The target is a YciI family protein from Alicyclobacillus.

Target sequence: MKHVALLTEGTQPACEGIVEEHRKYLTELRLKGLLASSGPFQNVTGGLLIYNVADFDAALEIIRHDPIIESGCRHFELYTWANQD

Starting minibinder: SAEEEELEPESPREIAEVDRLVRRAVREGDVPPFSFSMLSPSSRLLLRQIVRRQRRRAGLGGGEDENAPISPQLLAAVAALLAYIAREAAKRQ

The two are predicted to dock like this:
């Protein structure tokens, strides 16, 4: 079971330092085995994150504590994915 | 909310829409060759849910799939997801 976060442009205009905090947060998740994939989009603001968690509420807790979400620099949509690929 | 989206069967229009997005993402994205038929049922469901929500947020309603424009954000999301699926498939080879 995985959960997919689609990040889109938020309302906060000053985000340069927050992106670095976001990257540190993602590194911590990856070290804990909670992050299957991350990547910014190439031509638009935003990105895709894929979490290794079984529970939607666990994924929601993770993304709500992401500095890039807490700051308002990005909004998110969260999807459950029972991937077998 | 998202809890009910996995219950509906795919419509022919939704299948065609996802197929077009996959083909465009492969053509325009940095994604290995991919076709809709290579997607698992869960992956097709995920793509359908993303398309429906992105169209709803854009105010497009979601019923007029054939003529609706594809946003750069939707295309980027589809390309990123396909790239992930392709990488995971390659690990199994």
């Amino acid at each position: 079971m995985k959960h997919v976060a689609l990040l889109t442009e938020g309302t906060q205009p000053a985000c340069e330092g927050i992106v670095e905090e976001h990257r540190k947060y993602l590194t911590e998740l990856r070290l804990k085995g909670l992050l299957a994939s991350s990547g910014p989009f190439q031509n638009v603001t935003g990105g895709l994150l894929i979490y290794n968690v079984a529970d939607f509420d666990a994924a929601l807790e993770i993304i709500r504590h992401d500095p890039i979400i807490e700051s308002g620099c990005r909004h998110f949509e969260l999807y459950t994915w029972a991937n077998q690929d | 909310s998202a809890e009910e989206e996995e219950l509906e069967p795919e419509s022919p229009r939704e299948i065609a829409e996802v197929d077009r997005l996959v083909r465009r993402a492969v053509r325009e994205g940095d994604v290995p060759p991919f076709s809709f038929s290579m997607l698992s049922p869960s992956s097709r469901l995920l793509l359908r849910q993303i398309v429906r929500r992105q169209r709803r947020r854009a105010g497009l309603g979601g019923g007029e799939d054939e003529n609706a424009p594809i946003s750069p954000q939707l295309l980027a999301a589809v390309a990123a997801l396909l790239a992930y699926i392709a990488r995971e498939a390659a690990k199994r080879q």

Every structure here, and every judgment that a change raises, lowers or preserves binding, is computed rather than measured.

The first replacement is L81V, in the binder's helix 3, where leucine rests against target W81. The variant shows essentially unchanged predicted binding, and the starting design remains the running best. Valine still reaches W81, so a smaller hydrophobic side chain seems sufficient.

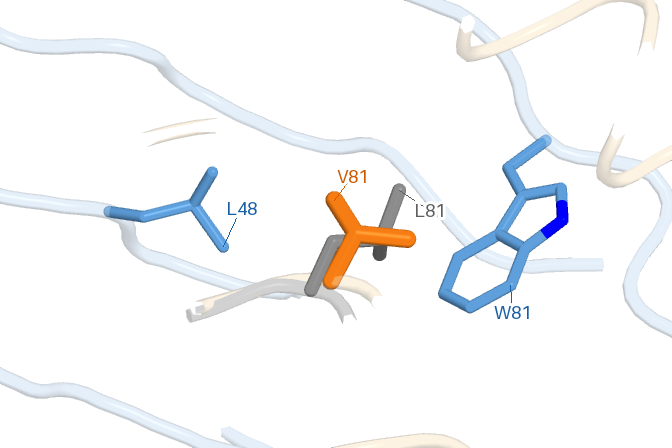
L81V beside target L48 and W81, with the old side chain gray, the new one orange and target residues blue. The close-ups each come from a single predicted structure, whose polar contacts are dashed; a bond that most other predictions lack is treated as absent in the text.

The next variant combines S42W and R57Y in helix 2 with Y84I and I85D in helix 3. On the target, the serine hydrogen-bonds to the A82 backbone, the arginine forms a salt bridge with E77, the tyrosine lies against A36, S37, I50 and W81, and the isoleucine touches W81 and D85. With these replacements, the binder is predicted to grip far worse, and they are dropped. The pose shifts. Tryptophan spreads along target A82 to D85, but the hydrogen bond and salt bridge vanish, isoleucine 84 keeps only W81, and aspartate 85 merely grazes it. Any of these losses could contribute.

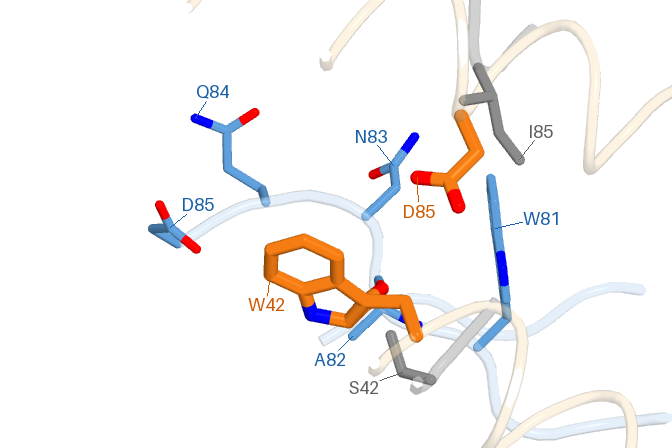
S42W and I85D with target W81, A82, N83, Q84 and D85.

V31I and S35P alter binder loop residues with no lasting target contact, while A77P and I85V alter helix 3, where alanine touches target L6 and isoleucine touches target W81 and D85. This mutant should bind about as the running best does, and is set aside. Proline 77 touches target L6 and F41, and valine 85 retains W81. Compact nonpolar side chains apparently suffice at both positions.

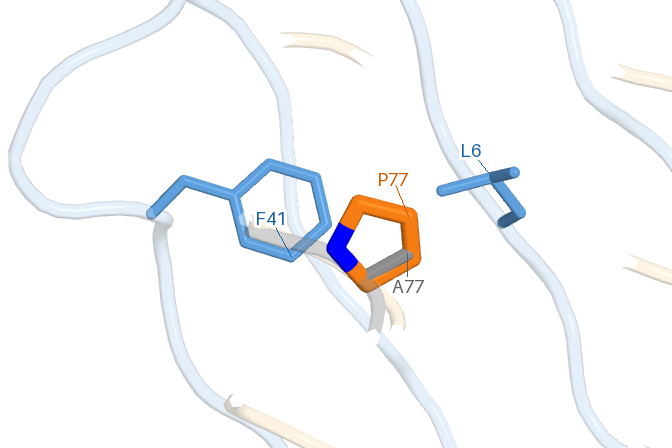
A77P with target L6 and F41.

Q73L replaces a helix 3 glutamine that leans on target V44. The variant shows improved predicted binding and becomes the running best. Leucine settles against target T8 and F41, probably covering the aromatic ring more favorably than a polar amide can. Neighboring contacts also adjust, leaving binder A77 and R87 only lightly engaged.

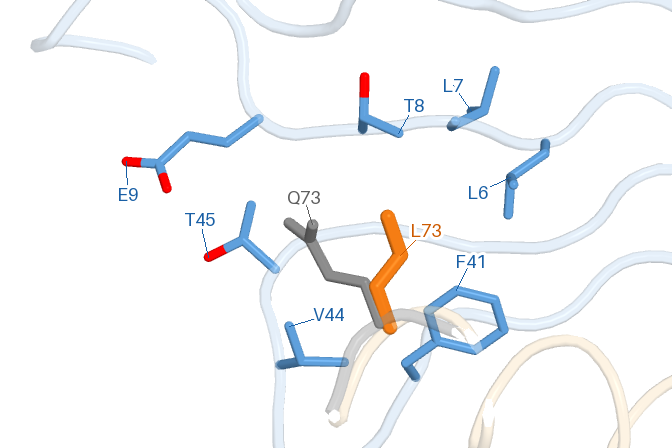
Q73L among target L6, L7, T8, E9, F41, V44 and T45.

Y84L and R87E come together in helix 3. The tyrosine spans target A36, S37, I50 and W81, and the arginine brushes S37. With this pair, the modelled grip is far worse, so neither is kept. Leucine holds S37 and I50 but loses A36 and W81, and glutamate makes no stable contact. Leucine may be too small to cover the tyrosine's patch, though the charge reversal could also matter.

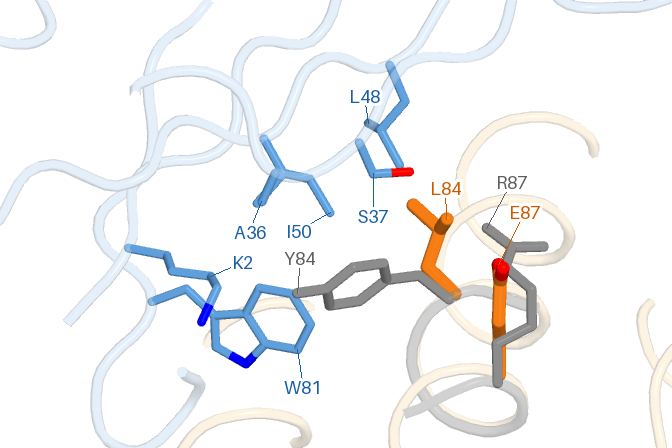
Y84L and R87E with target K2, A36, S37, L48, I50 and W81.

Next come L46Y, R57L, P72M and R92Y. On the target, L46 lies against Y79 and W81, R57 touches T8 and pairs with E77, P72 skims V44, and R92 hydrogen-bonds to the D85 backbone. The mutant should bind far less avidly than the running best, and is discarded. No reliable bound arrangement emerges, so there are no new contacts to read. Crowding at position 46 and loss of the salt bridge are plausible causes.

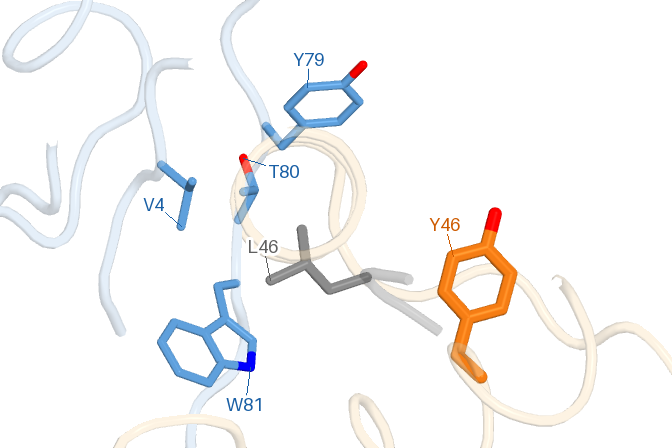
L46Y, laid onto the earlier design's pose, with target V4, Y79, T80 and W81.

Q49H, R53H and Q54R change helix 2, and A77E changes helix 3. Binder Q49 and R53 rest on target Y79, R53 also touches target E77, Q54 hydrogen-bonds to that glutamate, and A77 sits lightly by target L6, F41 and L48. The variant shows greatly reduced predicted binding and is dropped. Its placement on the target is uncertain. A charge among those hydrophobic residues could be costly, but A77E is not tested alone.

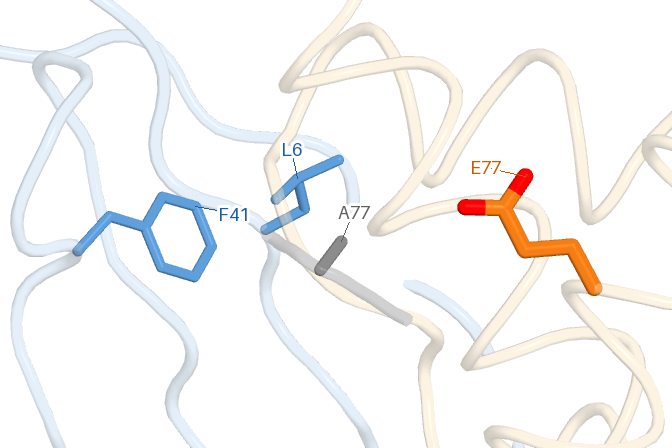
A77E, laid onto the earlier design's pose, with target L6 and F41.

L47I changes a helix 2 residue that has no persistent target contact. With L47I, the binder is expected to grip about the same, and the running best stands. Isoleucine also stays clear of the target, as suits a neutral exchange of similar side chains.

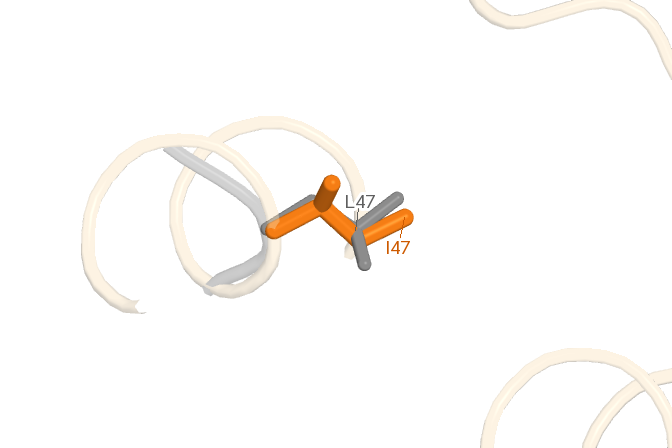
L47I, with no target residue close enough to draw.

E8A removes a charge from a binder loop that makes no regular contact with the target there. The mutant should bind much as the running best does, and is not adopted. Alanine makes no contact either, suggesting that this charge matters little.

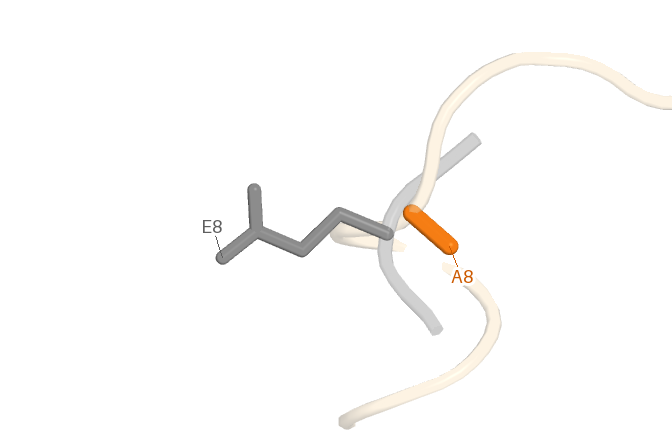
E8A, with no target residue near enough to show.

L46W replaces the helix 2 leucine lying against target Y79 and W81. The variant shows sharply reduced predicted binding, and leucine stays. Tryptophan keeps both partners, adds target V4 and hydrogen-bonds to the target's T80 backbone, but binder Q49 loses its hold on Y79. The large ring may disturb the surrounding fit, which would also be consistent with the variant containing L46Y. More contacts need not mean a better interface.

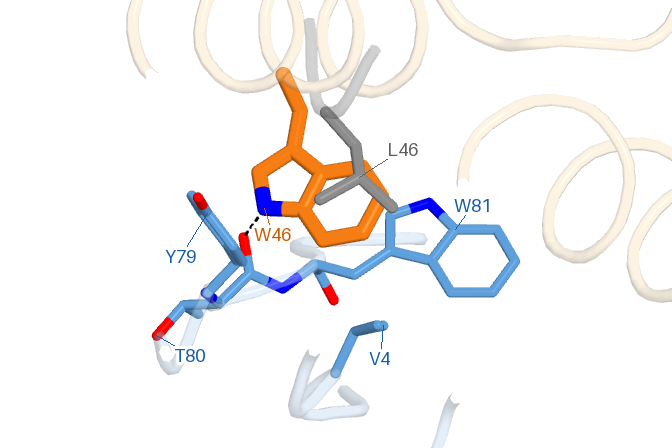
L46W with target V4, Y79, T80 and W81.

S42L, R53Q, A77R and Y84F involve both contacting helices. On the target, serine bonds to the A82 backbone, arginine rests on E77 and Y79, alanine lies near L6, F41 and L48, and tyrosine covers A36, S37, I50 and W81. With these replacements, the predicted grip is far worse, and none is kept. The model finds no dependable pose. Losing hydroxyl groups or putting a long, charged side chain at position 77 could each be responsible.

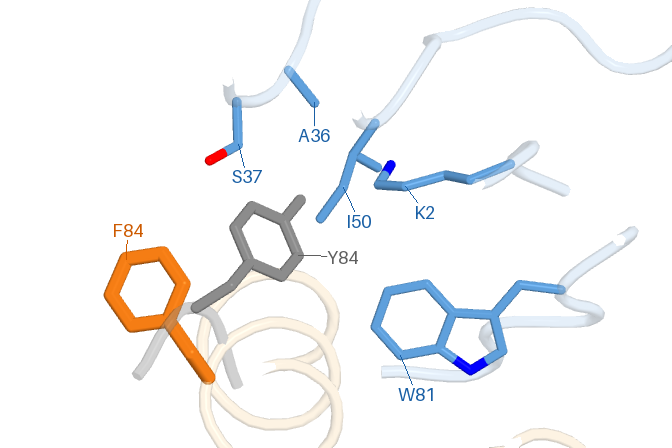
Y84F, laid onto the earlier design's pose, with target K2, A36, S37, I50 and W81.

Another variant pairs I50Y with Y84F. The binder's I50 touches target Y79, and its Y84 occupies the patch between target A36, S37, I50 and W81. This mutant should bind far less avidly, and is set aside without a trustworthy pose. Both variants containing Y84F fare badly, which may point to a role for the hydroxyl, but the added bulk at binder position 50 could equally explain this result.

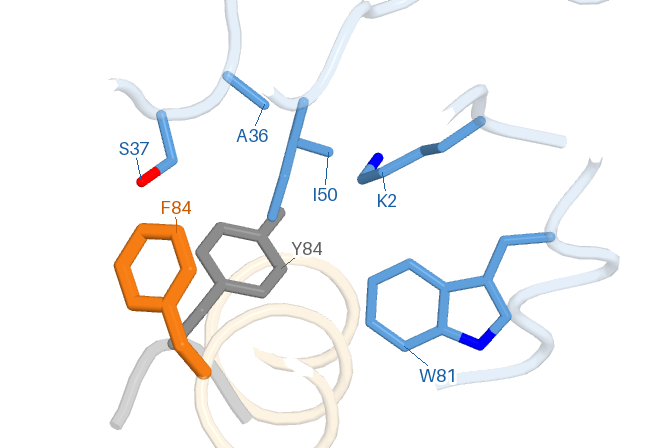
Y84F from the I50Y pairing, laid onto the earlier design's pose, with target K2, A36, S37, I50 and W81.

F34M and G62A alter binder loop residues that have no sustained target contact. The variant shows improved predicted binding and becomes the running best. Neither new residue engages the target, and binder R92 stops resting against target D85, so the contacts do not explain the gain.

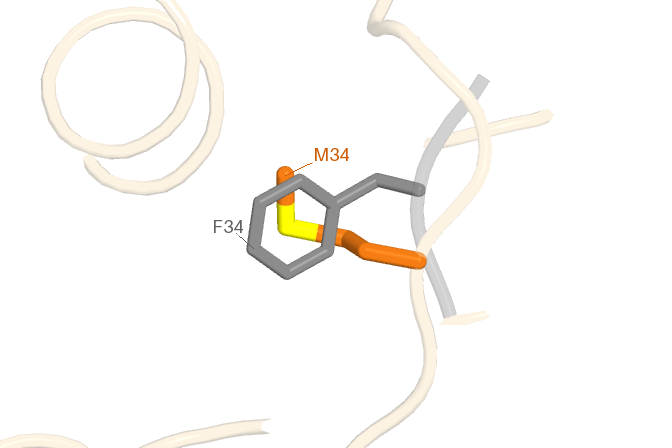
F34M, with no target residue close enough to draw.

S11T and N67E also fall in binder loops, at positions without regular target contacts. With this pair, the computed grip is about the same, and the running best is retained. Both new residues remain off the interface, and binder A77 settles against target L6 without evident benefit.

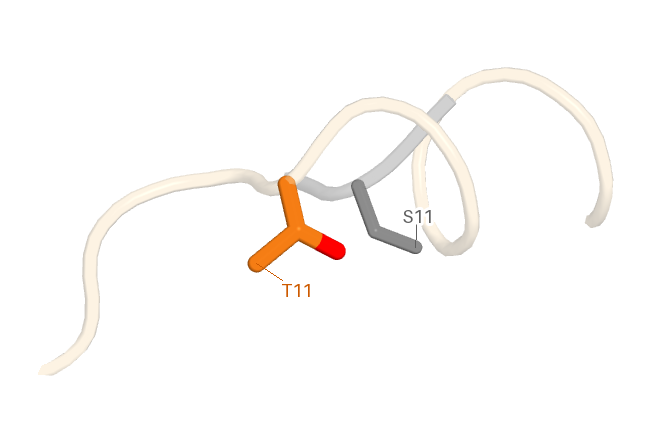
S11T, with no target residue near enough to show.

E4M changes a binder loop residue away from the interface, and R53L changes the helix 2 arginine resting on target E77 and Y79. The mutant should bind about as well as the running best, and is not carried forward. Methionine makes no contact, while leucine keeps both of the arginine's partners. Position 53 therefore seems to contribute more through its hydrocarbon chain than its charge.

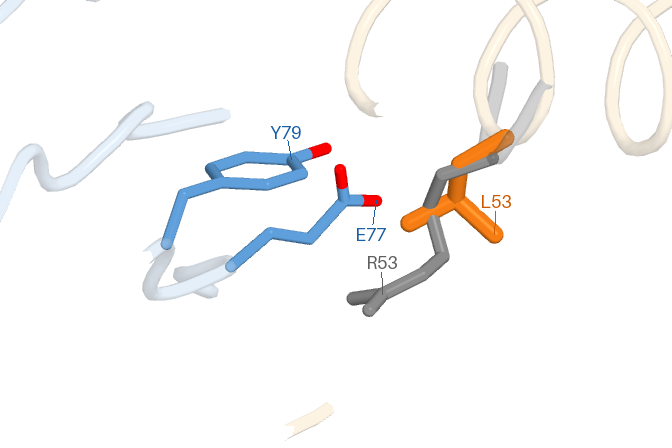
R53L with target E77 and Y79.

E8A returns alongside E17Y in helix 1 and the loop replacements D30N and F36Y. None of the original residues has a lasting target contact. The variant shows improved predicted binding and becomes the running best. The new residues also stay off the target, leaving the gain unexplained by contacts. E8A alone was neutral earlier, and no single replacement can be credited.

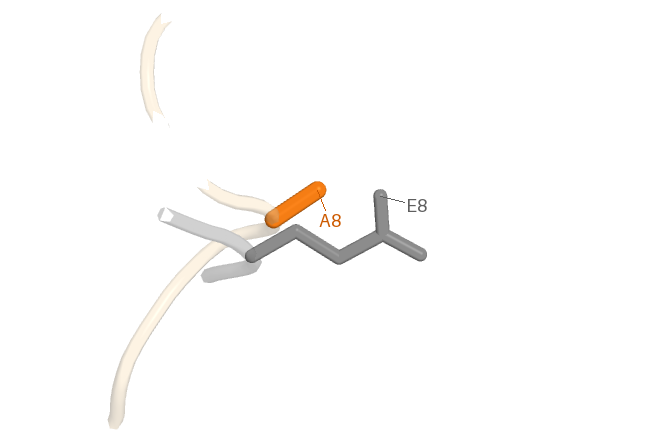
E8A from the combined variant, with no target residue close enough to draw.

This design is the best overall, with far better predicted binding than the start and a confidently modelled interface. It carries E8A, E17Y, D30N, F34M, F36Y, G62A and Q73L, of which only Q73L touches the target.

Final sequence: SAEEEELAPESPREIAYVDRLVRRAVREGNVPPMSYSMLSPSSRLLLRQIVRRQRRRAGLGAGEDENAPISPLLLAAVAALLAYIAREAAKRQ

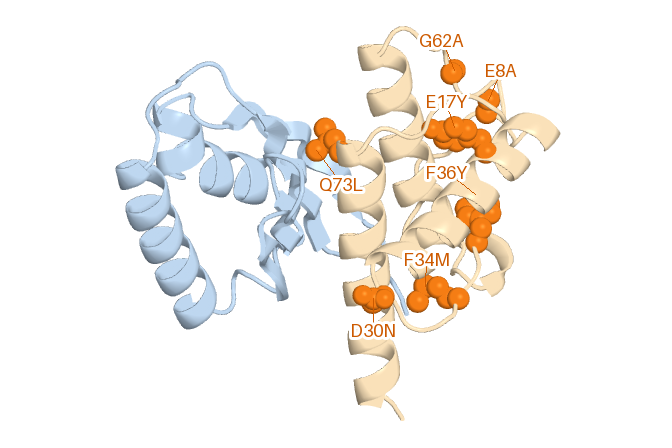
The final complex, with the target pale blue, the binder pale orange and side chains that differ from the start as orange spheres.

The predictions favor a binder that lays helices 2 and 3 across the target's strands with closely fitted, largely nonpolar side chains. Binder L46 and I50 cover target Y79, helped by Q49 and by arginine or leucine at 53. Target W81 takes binder L46 and leucine or valine at 81, with isoleucine or valine at 85. Leucine is preferred to glutamine at 73, against target T8 and F41, while small residues at binder 76, 77 and 80 meet target F41, L6 and L48, respectively. Tyrosine at 84 is worth keeping, since every variant replacing it fares far worse, although always with other changes.

The favored design also retains polar anchors: binder S42 to the target's A82 backbone, S43 to target W81, R57 to target E77 and R87 to target S37. The clearest thing to avoid is tryptophan at binder position 46. More tentatively, because they appear only in combinations, the predictions disfavor tyrosine at 46 or 50, charges at 77 or 85, and giving up the serine at 42 or the arginine at 57.